Side-chain edits in a minibinder against a serine dehydratase subunit alpha family protein

An exposed β-strand beside helices poses a twofold chemical problem: a partner must satisfy the strand's backbone hydrogen bonds while fitting its side chains among both nonpolar and charged neighbours. The target here, a serine dehydratase subunit alpha family protein from Eubacteriales (possibly one domain of it), presented such a site to a 64-residue minibinder. All structures and binding effects described were computed, and none was measured.

Target sequence: MDKTVYNAFVELLGSELRLAMGCTEPIAVAYAAAKAREVLGQFPERIEMYCSGNIIKNVKAVTVPNSGGRRGLEVASILGAAFGDASLELEVISRVKDEEIARLQKLLDKDICHCHLETGKDNLYIRTEVFHGADSALVEIAENTPTSHG

Starting binder sequence: MKYLFIFVKRGDKAFVKFIPIEDGKGVEMLEIEDEEMIIELPDPDYYAVATKDGRIEIKKREKQ

Structure prediction before any mutation:
Amino acid sequence: MDKTVYNAFVELLGSELRLAMGCTEPIAVAYAAAKAREVLGQFPERIEMYCSGNIIKNVKAVTVPNSGGRRGLEVASILGAAFGDASLELEVISRVKDEEIARLQKLLDKDICHCHLETGKDNLYIRTEVFHGADSALVEIAENTPTSHG
Amino acid sequence: MKYLFIFVKRGDKAFVKFIPIEDGKGVEMLEIEDEEMIIELPDPDYYAVATKDGRIEIKKREKQ
């Protein structure tokens, strides 16, 4: 089945395009989680992340904006999934309120978010899978070299 | 190429959306009914293959 639709509405594309071209790695991680939660339709019981070594290295030591000074991929993902707004793109976590930040530690303590190295990826690779019951969603943000010798 | 790939499974149905970033075009979320769906890319030398289990692969089209 070849279903290709190229007359999609420009506004949706433009927003997501700007995010992917200009975001920092912690914001990209938060966005992936927020978008995954958005399309899942409910807060996930479990989050599994698969990231390139470059993403893991670059985010593990970086303070996540609006996180109460916390660092790392799991922080960015939980903050994004719990309190982020994917429609805000680069500002996905900019409007997180102090009351929500105060609740962040309890969510982190549930240990529902796990990060894994995705081998075979070089630069930008973030795959965030979220689960609730039998439903699941996945968001992948990546820069890829085509497989025939890239 | 940079891209955004979105996959959602709801009950027995699966849906995909793929947005190659450099050309600024996108599509509506599409239901994937078969095991694979071919997504044509703006660069005709390449295409993407999405699978019903949530995988995406960018492939270079073979010449004649």

Residues belong to the binder unless marked as the target's. Initially, the binder's first strand paired with the target's backbone from S136 to N144. Each design was made from, and compared with, the best so far, called the reference.

Design 1 combined K2->L, F5->Y and K9->R in that strand. K2 had touched target E143, F5 target L138 and E140, and K9 the backbone of target S136. With these edits, the predicted association improved, and this became the reference. The new residues kept the same partners while the pose shifted, so no single edit could be credited.

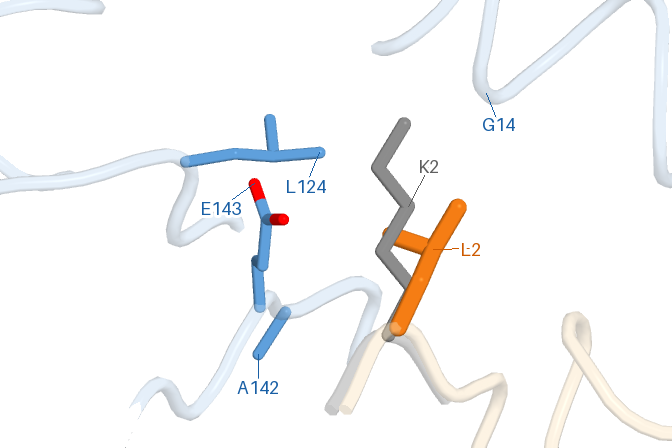
K2->L near target G14, L124, A142 and E143, with the old binder overlaid on the new pose (old side chain gray, new orange, target blue). The close-ups each come from a single predicted structure, whose polar contacts are dashed; the text follows the consensus of the predictions, so the two can differ.

Design 2 paired V8->I with the loop edit E22->D. V8 had rested against target V39 and A137, while E22 grazed target V10. The variant showed essentially unchanged predicted binding and was set aside. I8 retained only V39, suggesting that its extra carbon found little to do.

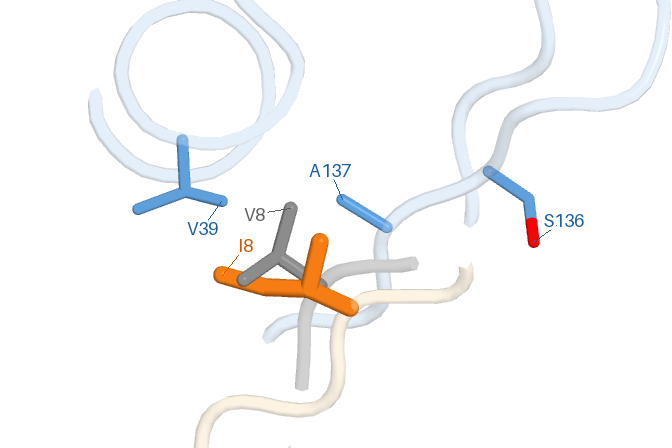
V8->I beside target V39, S136 and A137.

Design 3 made I21->L, at a loop residue that lay against target V10. Computed affinity turned out higher, and the edit was kept. L21 touched the same valine; moving the branch away from the backbone may have eased the fit, though the contacts did not show why.

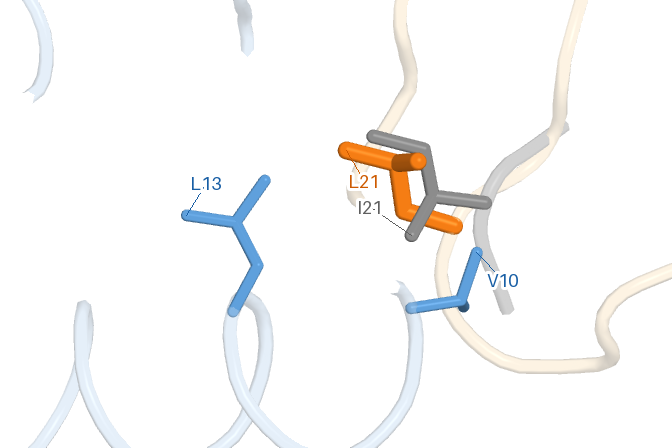
I21->L near target V10 and L13.

Design 4 combined F7->W, L21->M and K60->I. F7 had paired with and leaned on target L138, L21 touched target V10, and K60, in the sixth strand, had no persistent partner. With these edits, the modelled association deteriorated, and they were dropped. W7 added target S136 and A137, and I60 reached target P146, but M21 only brushed target L12. The shifted pose also broke the salt bridge from R55 to target E118, possibly outweighing the added packing.

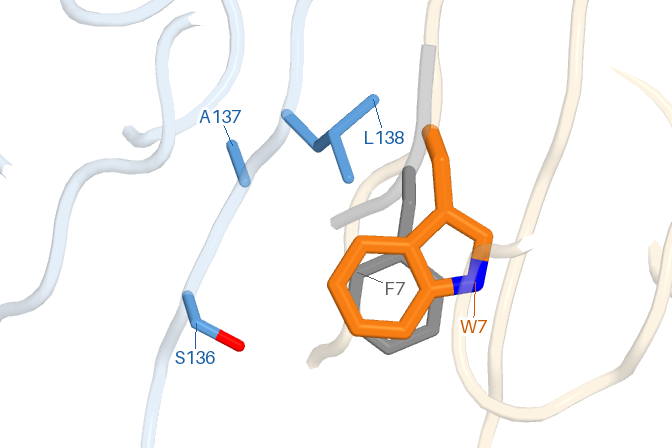
F7->W beside target S136, A137 and L138.

Design 5 made E22->D alone. In this reference, E22 formed a salt bridge with target R18 but also sat near the like-charged target E143. The variant showed about the same predicted binding and was not kept. D22 had no lasting contact, so the lost attraction and relieved repulsion may have cancelled.

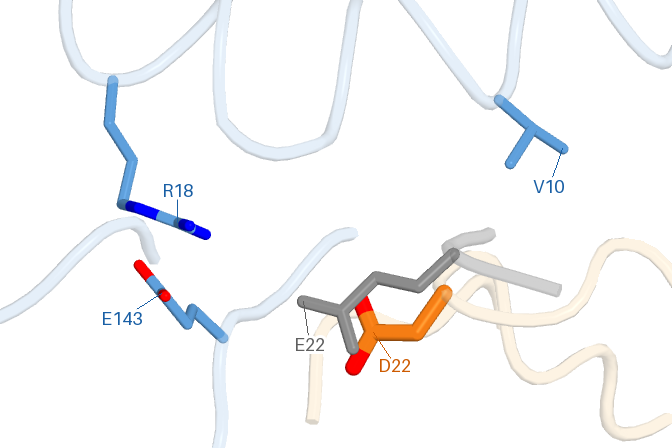
E22->D near target V10, R18 and E143.

Design 6 made P20->D in the second strand, where the proline backbone had hydrogen-bonded to target Y6. Computed affinity came out higher, giving a new reference. D20 made no stable contact itself, and V8 left target A137. E22 was no longer near target E143, so the benefit may have been indirect.

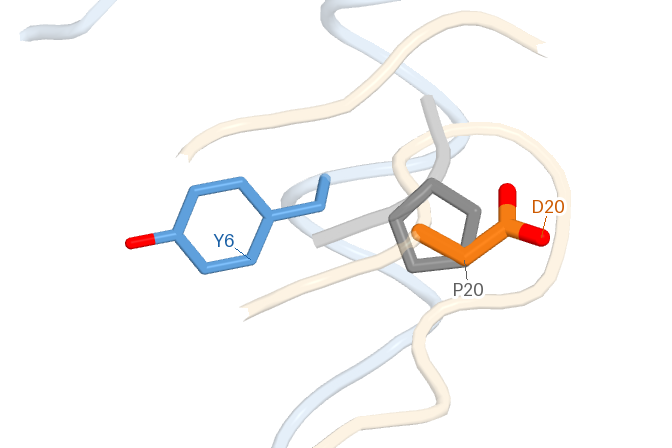
P20->D near target Y6.

Design 7 combined L2->K, L4->I and L21->D. L2 had touched target E143, L4 had skimmed target Y31 and V139 through I141, and L21 had grazed target Y6. With these edits, the predicted association weakened, and the reference stood. In a shifted pose, K2 added target M21, both I4 and D21 met target L17, and Y5 lost its packing against target E140. Placing charges against nonpolar side chains was a plausible cost.

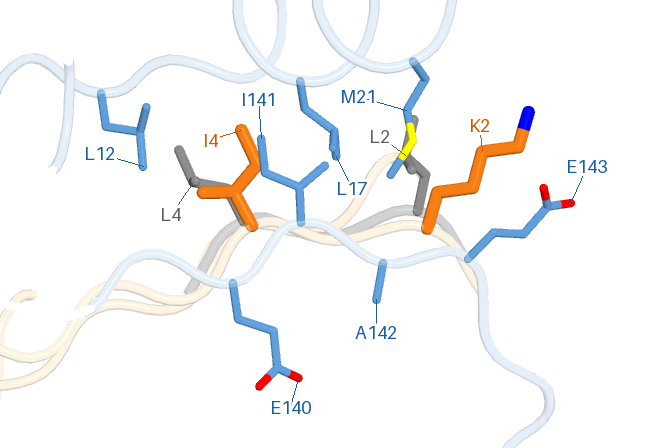
L2->K and L4->I near target L12, L17, M21 and E140 through E143, with the old binder overlaid on the new pose.

Design 8 combined L4->F, I6->M and E28->D. L4 had only light contacts with the target's strand and Y31, I6 lay on target K35 and V39, and the loop residue E28 had no regular partner. The variant showed much poorer predicted binding and was rejected. F4 packed against target K35, V139 and I141, M6 added target V139, and D28 stayed free. The pose moved and G11 lost its hydrogen bond to target D135, perhaps because the reshaped side chains displaced the strand.

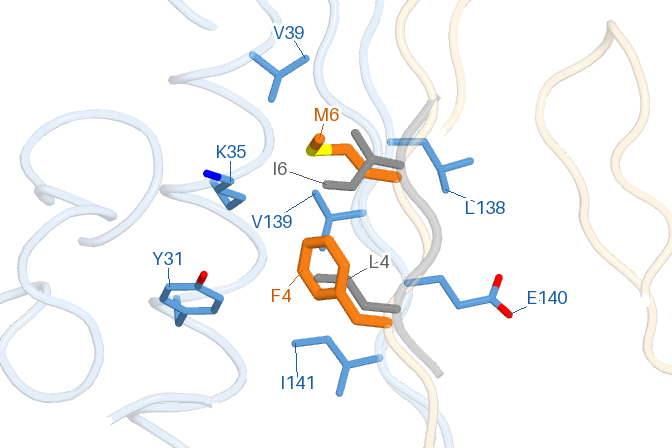
L4->F and I6->M near target Y31, K35, V39 and L138 through I141.

Design 9 paired V8->L with E22->D. V8 had touched target V39, and E22 by then had no consistent contact. Computed affinity turned out higher, and both edits were carried forward. L8 stayed on V39, while D22 formed a salt bridge with target R18. The pose shifted, bringing L2 onto target G14 and R18 and L21 onto G14, although I6 left target K35 and R10 lost its bond to the V39 backbone. Closer engagement of the G14 helix probably helped. E22->D had been neutral earlier, which pointed to L8 or the combination, but the reference had since changed.

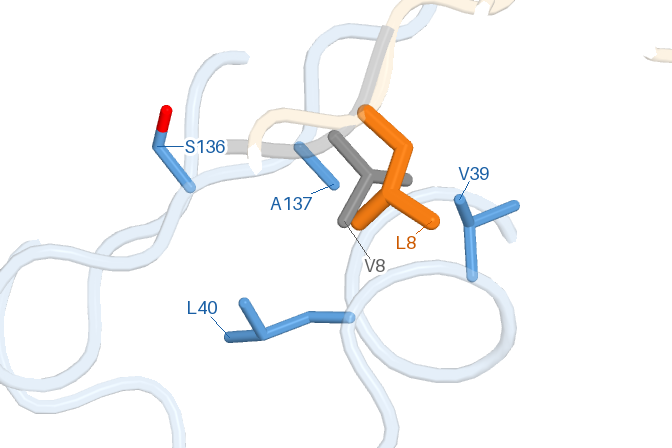
V8->L beside target V39, L40, S136 and A137.

Design 10 made F7->Y, where the phenylalanine had paired with and covered target L138. With this edit, the modelled association held, and F7 was retained. Y7 made the same contacts, its hydroxyl apparently adding nothing.

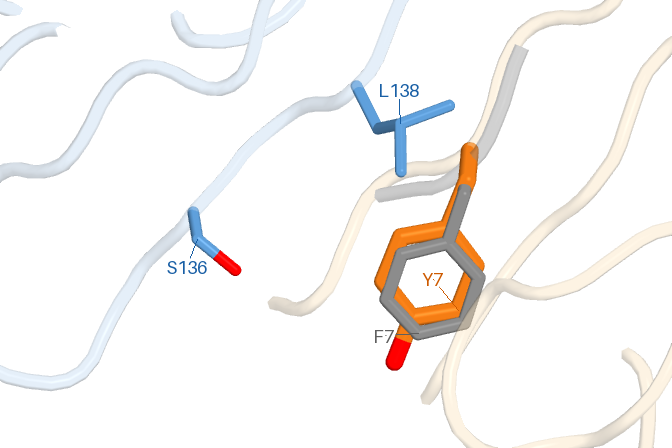
F7->Y beside target S136 and L138.

Design 11 paired L2->T with Y5->F. L2 had nestled among target G14, R18, A142 and E143, and Y5 lay across target L138 and E140. The variant showed roughly unchanged predicted binding and was not adopted. F5 preserved the tyrosine's contacts, whereas T2 merely brushed target L124, A142 and E143. In the shifted pose L21 left target G14, but I6 regained target K35, perhaps in compensation.

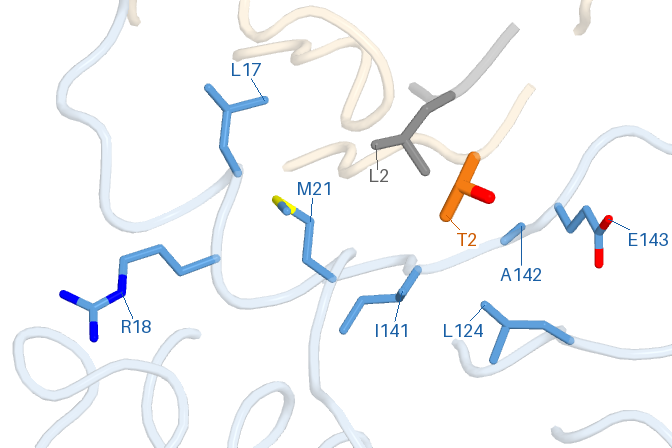
L2->T near target L17, R18, M21, L124 and I141 through E143.

Design 12 paired Y5->F with R55->K. Y5 had covered target L138 and E140, while R55, in the sixth strand, bridged to target E118 close to the like-charged target R127. Computed affinity stayed about level, and the reference remained. F5 again kept its contacts, and L21 gained target L13. K55 engaged nothing steadily, so attraction and repulsion may have been lost together.

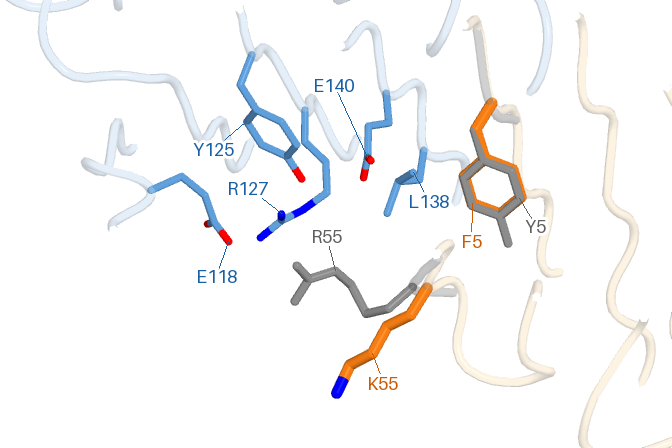
Y5->F and R55->K near target E118, Y125, R127, L138 and E140.

Design 13 made M1->E, at the terminal residue whose backbone had paired with target N144. With this edit, the predicted association deteriorated sharply, and it was discarded. E1 had no stable contact, and Y3 took over the N144 pairing, suggesting a slipped strand register. L2 lost target G14 and R18, and Y3 its hydrogen bond to target E140. Repulsion from the acidic target strand may have driven the slip.

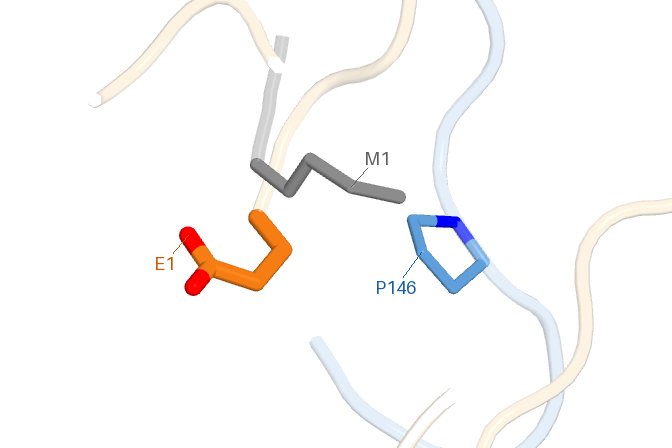
M1->E near target P146, with the old binder overlaid on the new pose.

Design 14 paired L2->V with R55->K. L2 had contacted target G14, R18, A142 and E143, and R55 had bridged to target E118. The variant showed poorer predicted binding and was dropped. V2 kept only E143 and K55 disengaged, although I6 regained target K35. Because K55 had been tolerated in design 12, valine was the likelier cause, but size alone could not explain why the similarly small threonine had fared better.

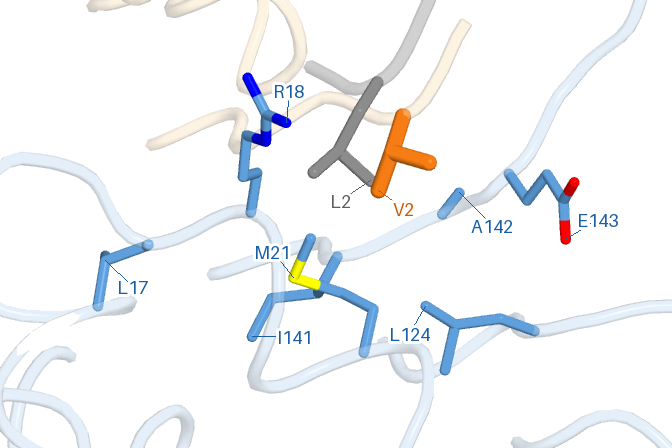
L2->V near target L17, R18, M21, L124 and I141 through E143.

Design 15 combined the loop edits G11->N and L21->P. The G11 backbone had hydrogen-bonded to target D135, and L21 rested on target G14. Computed affinity turned out far lower, and neither edit was kept. N11 only grazed target S136, P21 moved to target V10, and L2 lost target G14 and R18 as the pose shifted. Either replacing glycine or introducing proline could have restricted a loop unfavourably.

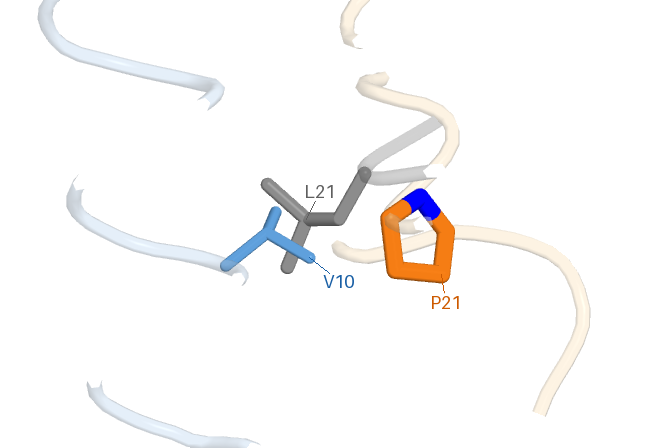
L21->P near target V10, with the old binder overlaid on the new pose.

Design 16 made D20->E, where the aspartate had lightly touched target V10. With this edit, the modelled association weakened, so D20 stayed. E20 had no persistent partner, and so small a change in contacts left the decline unexplained.

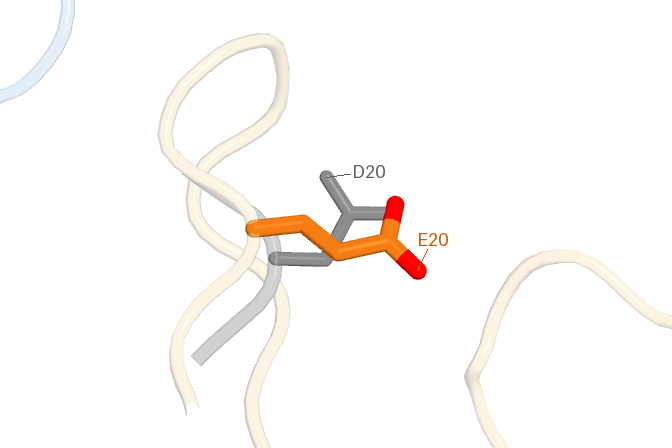
D20->E, with no target residue close enough to be drawn.

Design 17 paired E28->L with R55->Y. E28 had grazed target Y6, and R55 had bridged to target E118 near target R127. The variant showed much poorer predicted binding and was rejected. L28 made no lasting contact, while Y55 lay against R127. The pose shifted, taking L21 off target G14 and moving I58 from target N144 to P146. Since losing the bridge had been tolerated in design 12, the ring or the new leucine was the likelier problem.

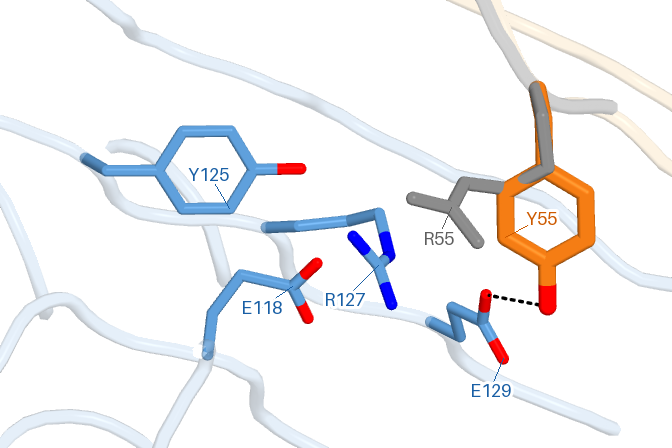
R55->Y near target E118, Y125, R127 and E129.

Design 18 made Y46->R in the fifth strand, where the tyrosine had rested on target P146. Computed affinity was about unchanged, and Y46 was retained. R46 kept that contact and hydrogen-bonded to target N144, a gain perhaps offset by the cost of ordering a flexible side chain.

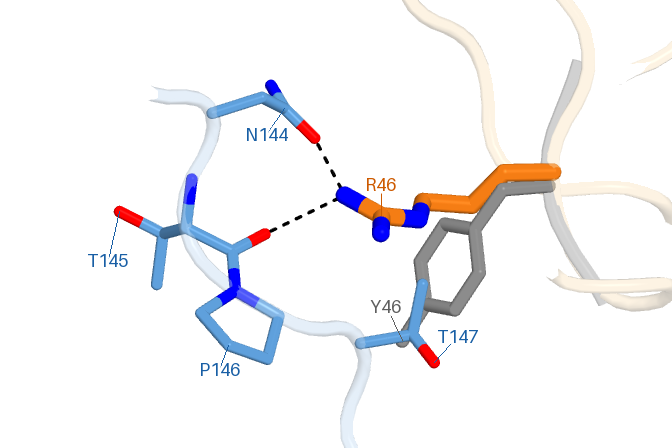
Y46->R near target N144, T145, P146 and T147.

Design 9 was the best overall, carrying K2->L, F5->Y, V8->L, K9->R, P20->D, I21->L and E22->D. It was predicted to bind far better than the start, with a confidently modelled interface.

Final binder sequence: MLYLYIFLRRGDKAFVKFIDLDDGKGVEMLEIEDEEMIIELPDPDYYAVATKDGRIEIKKREKQ

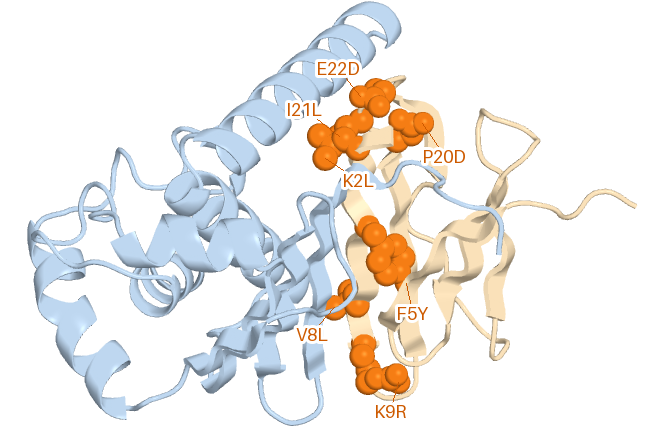
The final complex, with the target pale blue, the binder pale orange and side chains differing from the start as orange spheres.

The predictions favored a binder strand paired through positions 1, 3, 5, 7 and 9 with target N144, A142, E140, L138 and S136, with G11 bonding to target D135. Aromatic side chains suited positions 3, 5 and 7, the latter two accepting phenylalanine or tyrosine. Aliphatic residues at 4, 6 and 8 covered target I141 and V39. Toward the target's G14 helix, the preferred combination was leucine at 2 and 21 and aspartate at 20 and 22, with D22 meeting target R18.

The predictions argued against glutamate at 1 or 20. They also disfavored, though only in combinations, lysine or valine at 2, changes at 4 and 6, tryptophan at 7, asparagine at 11, methionine, aspartate or proline at 21, and L28 with Y55. Added contacts did not reliably help when the strand pairing or surrounding pose was disturbed.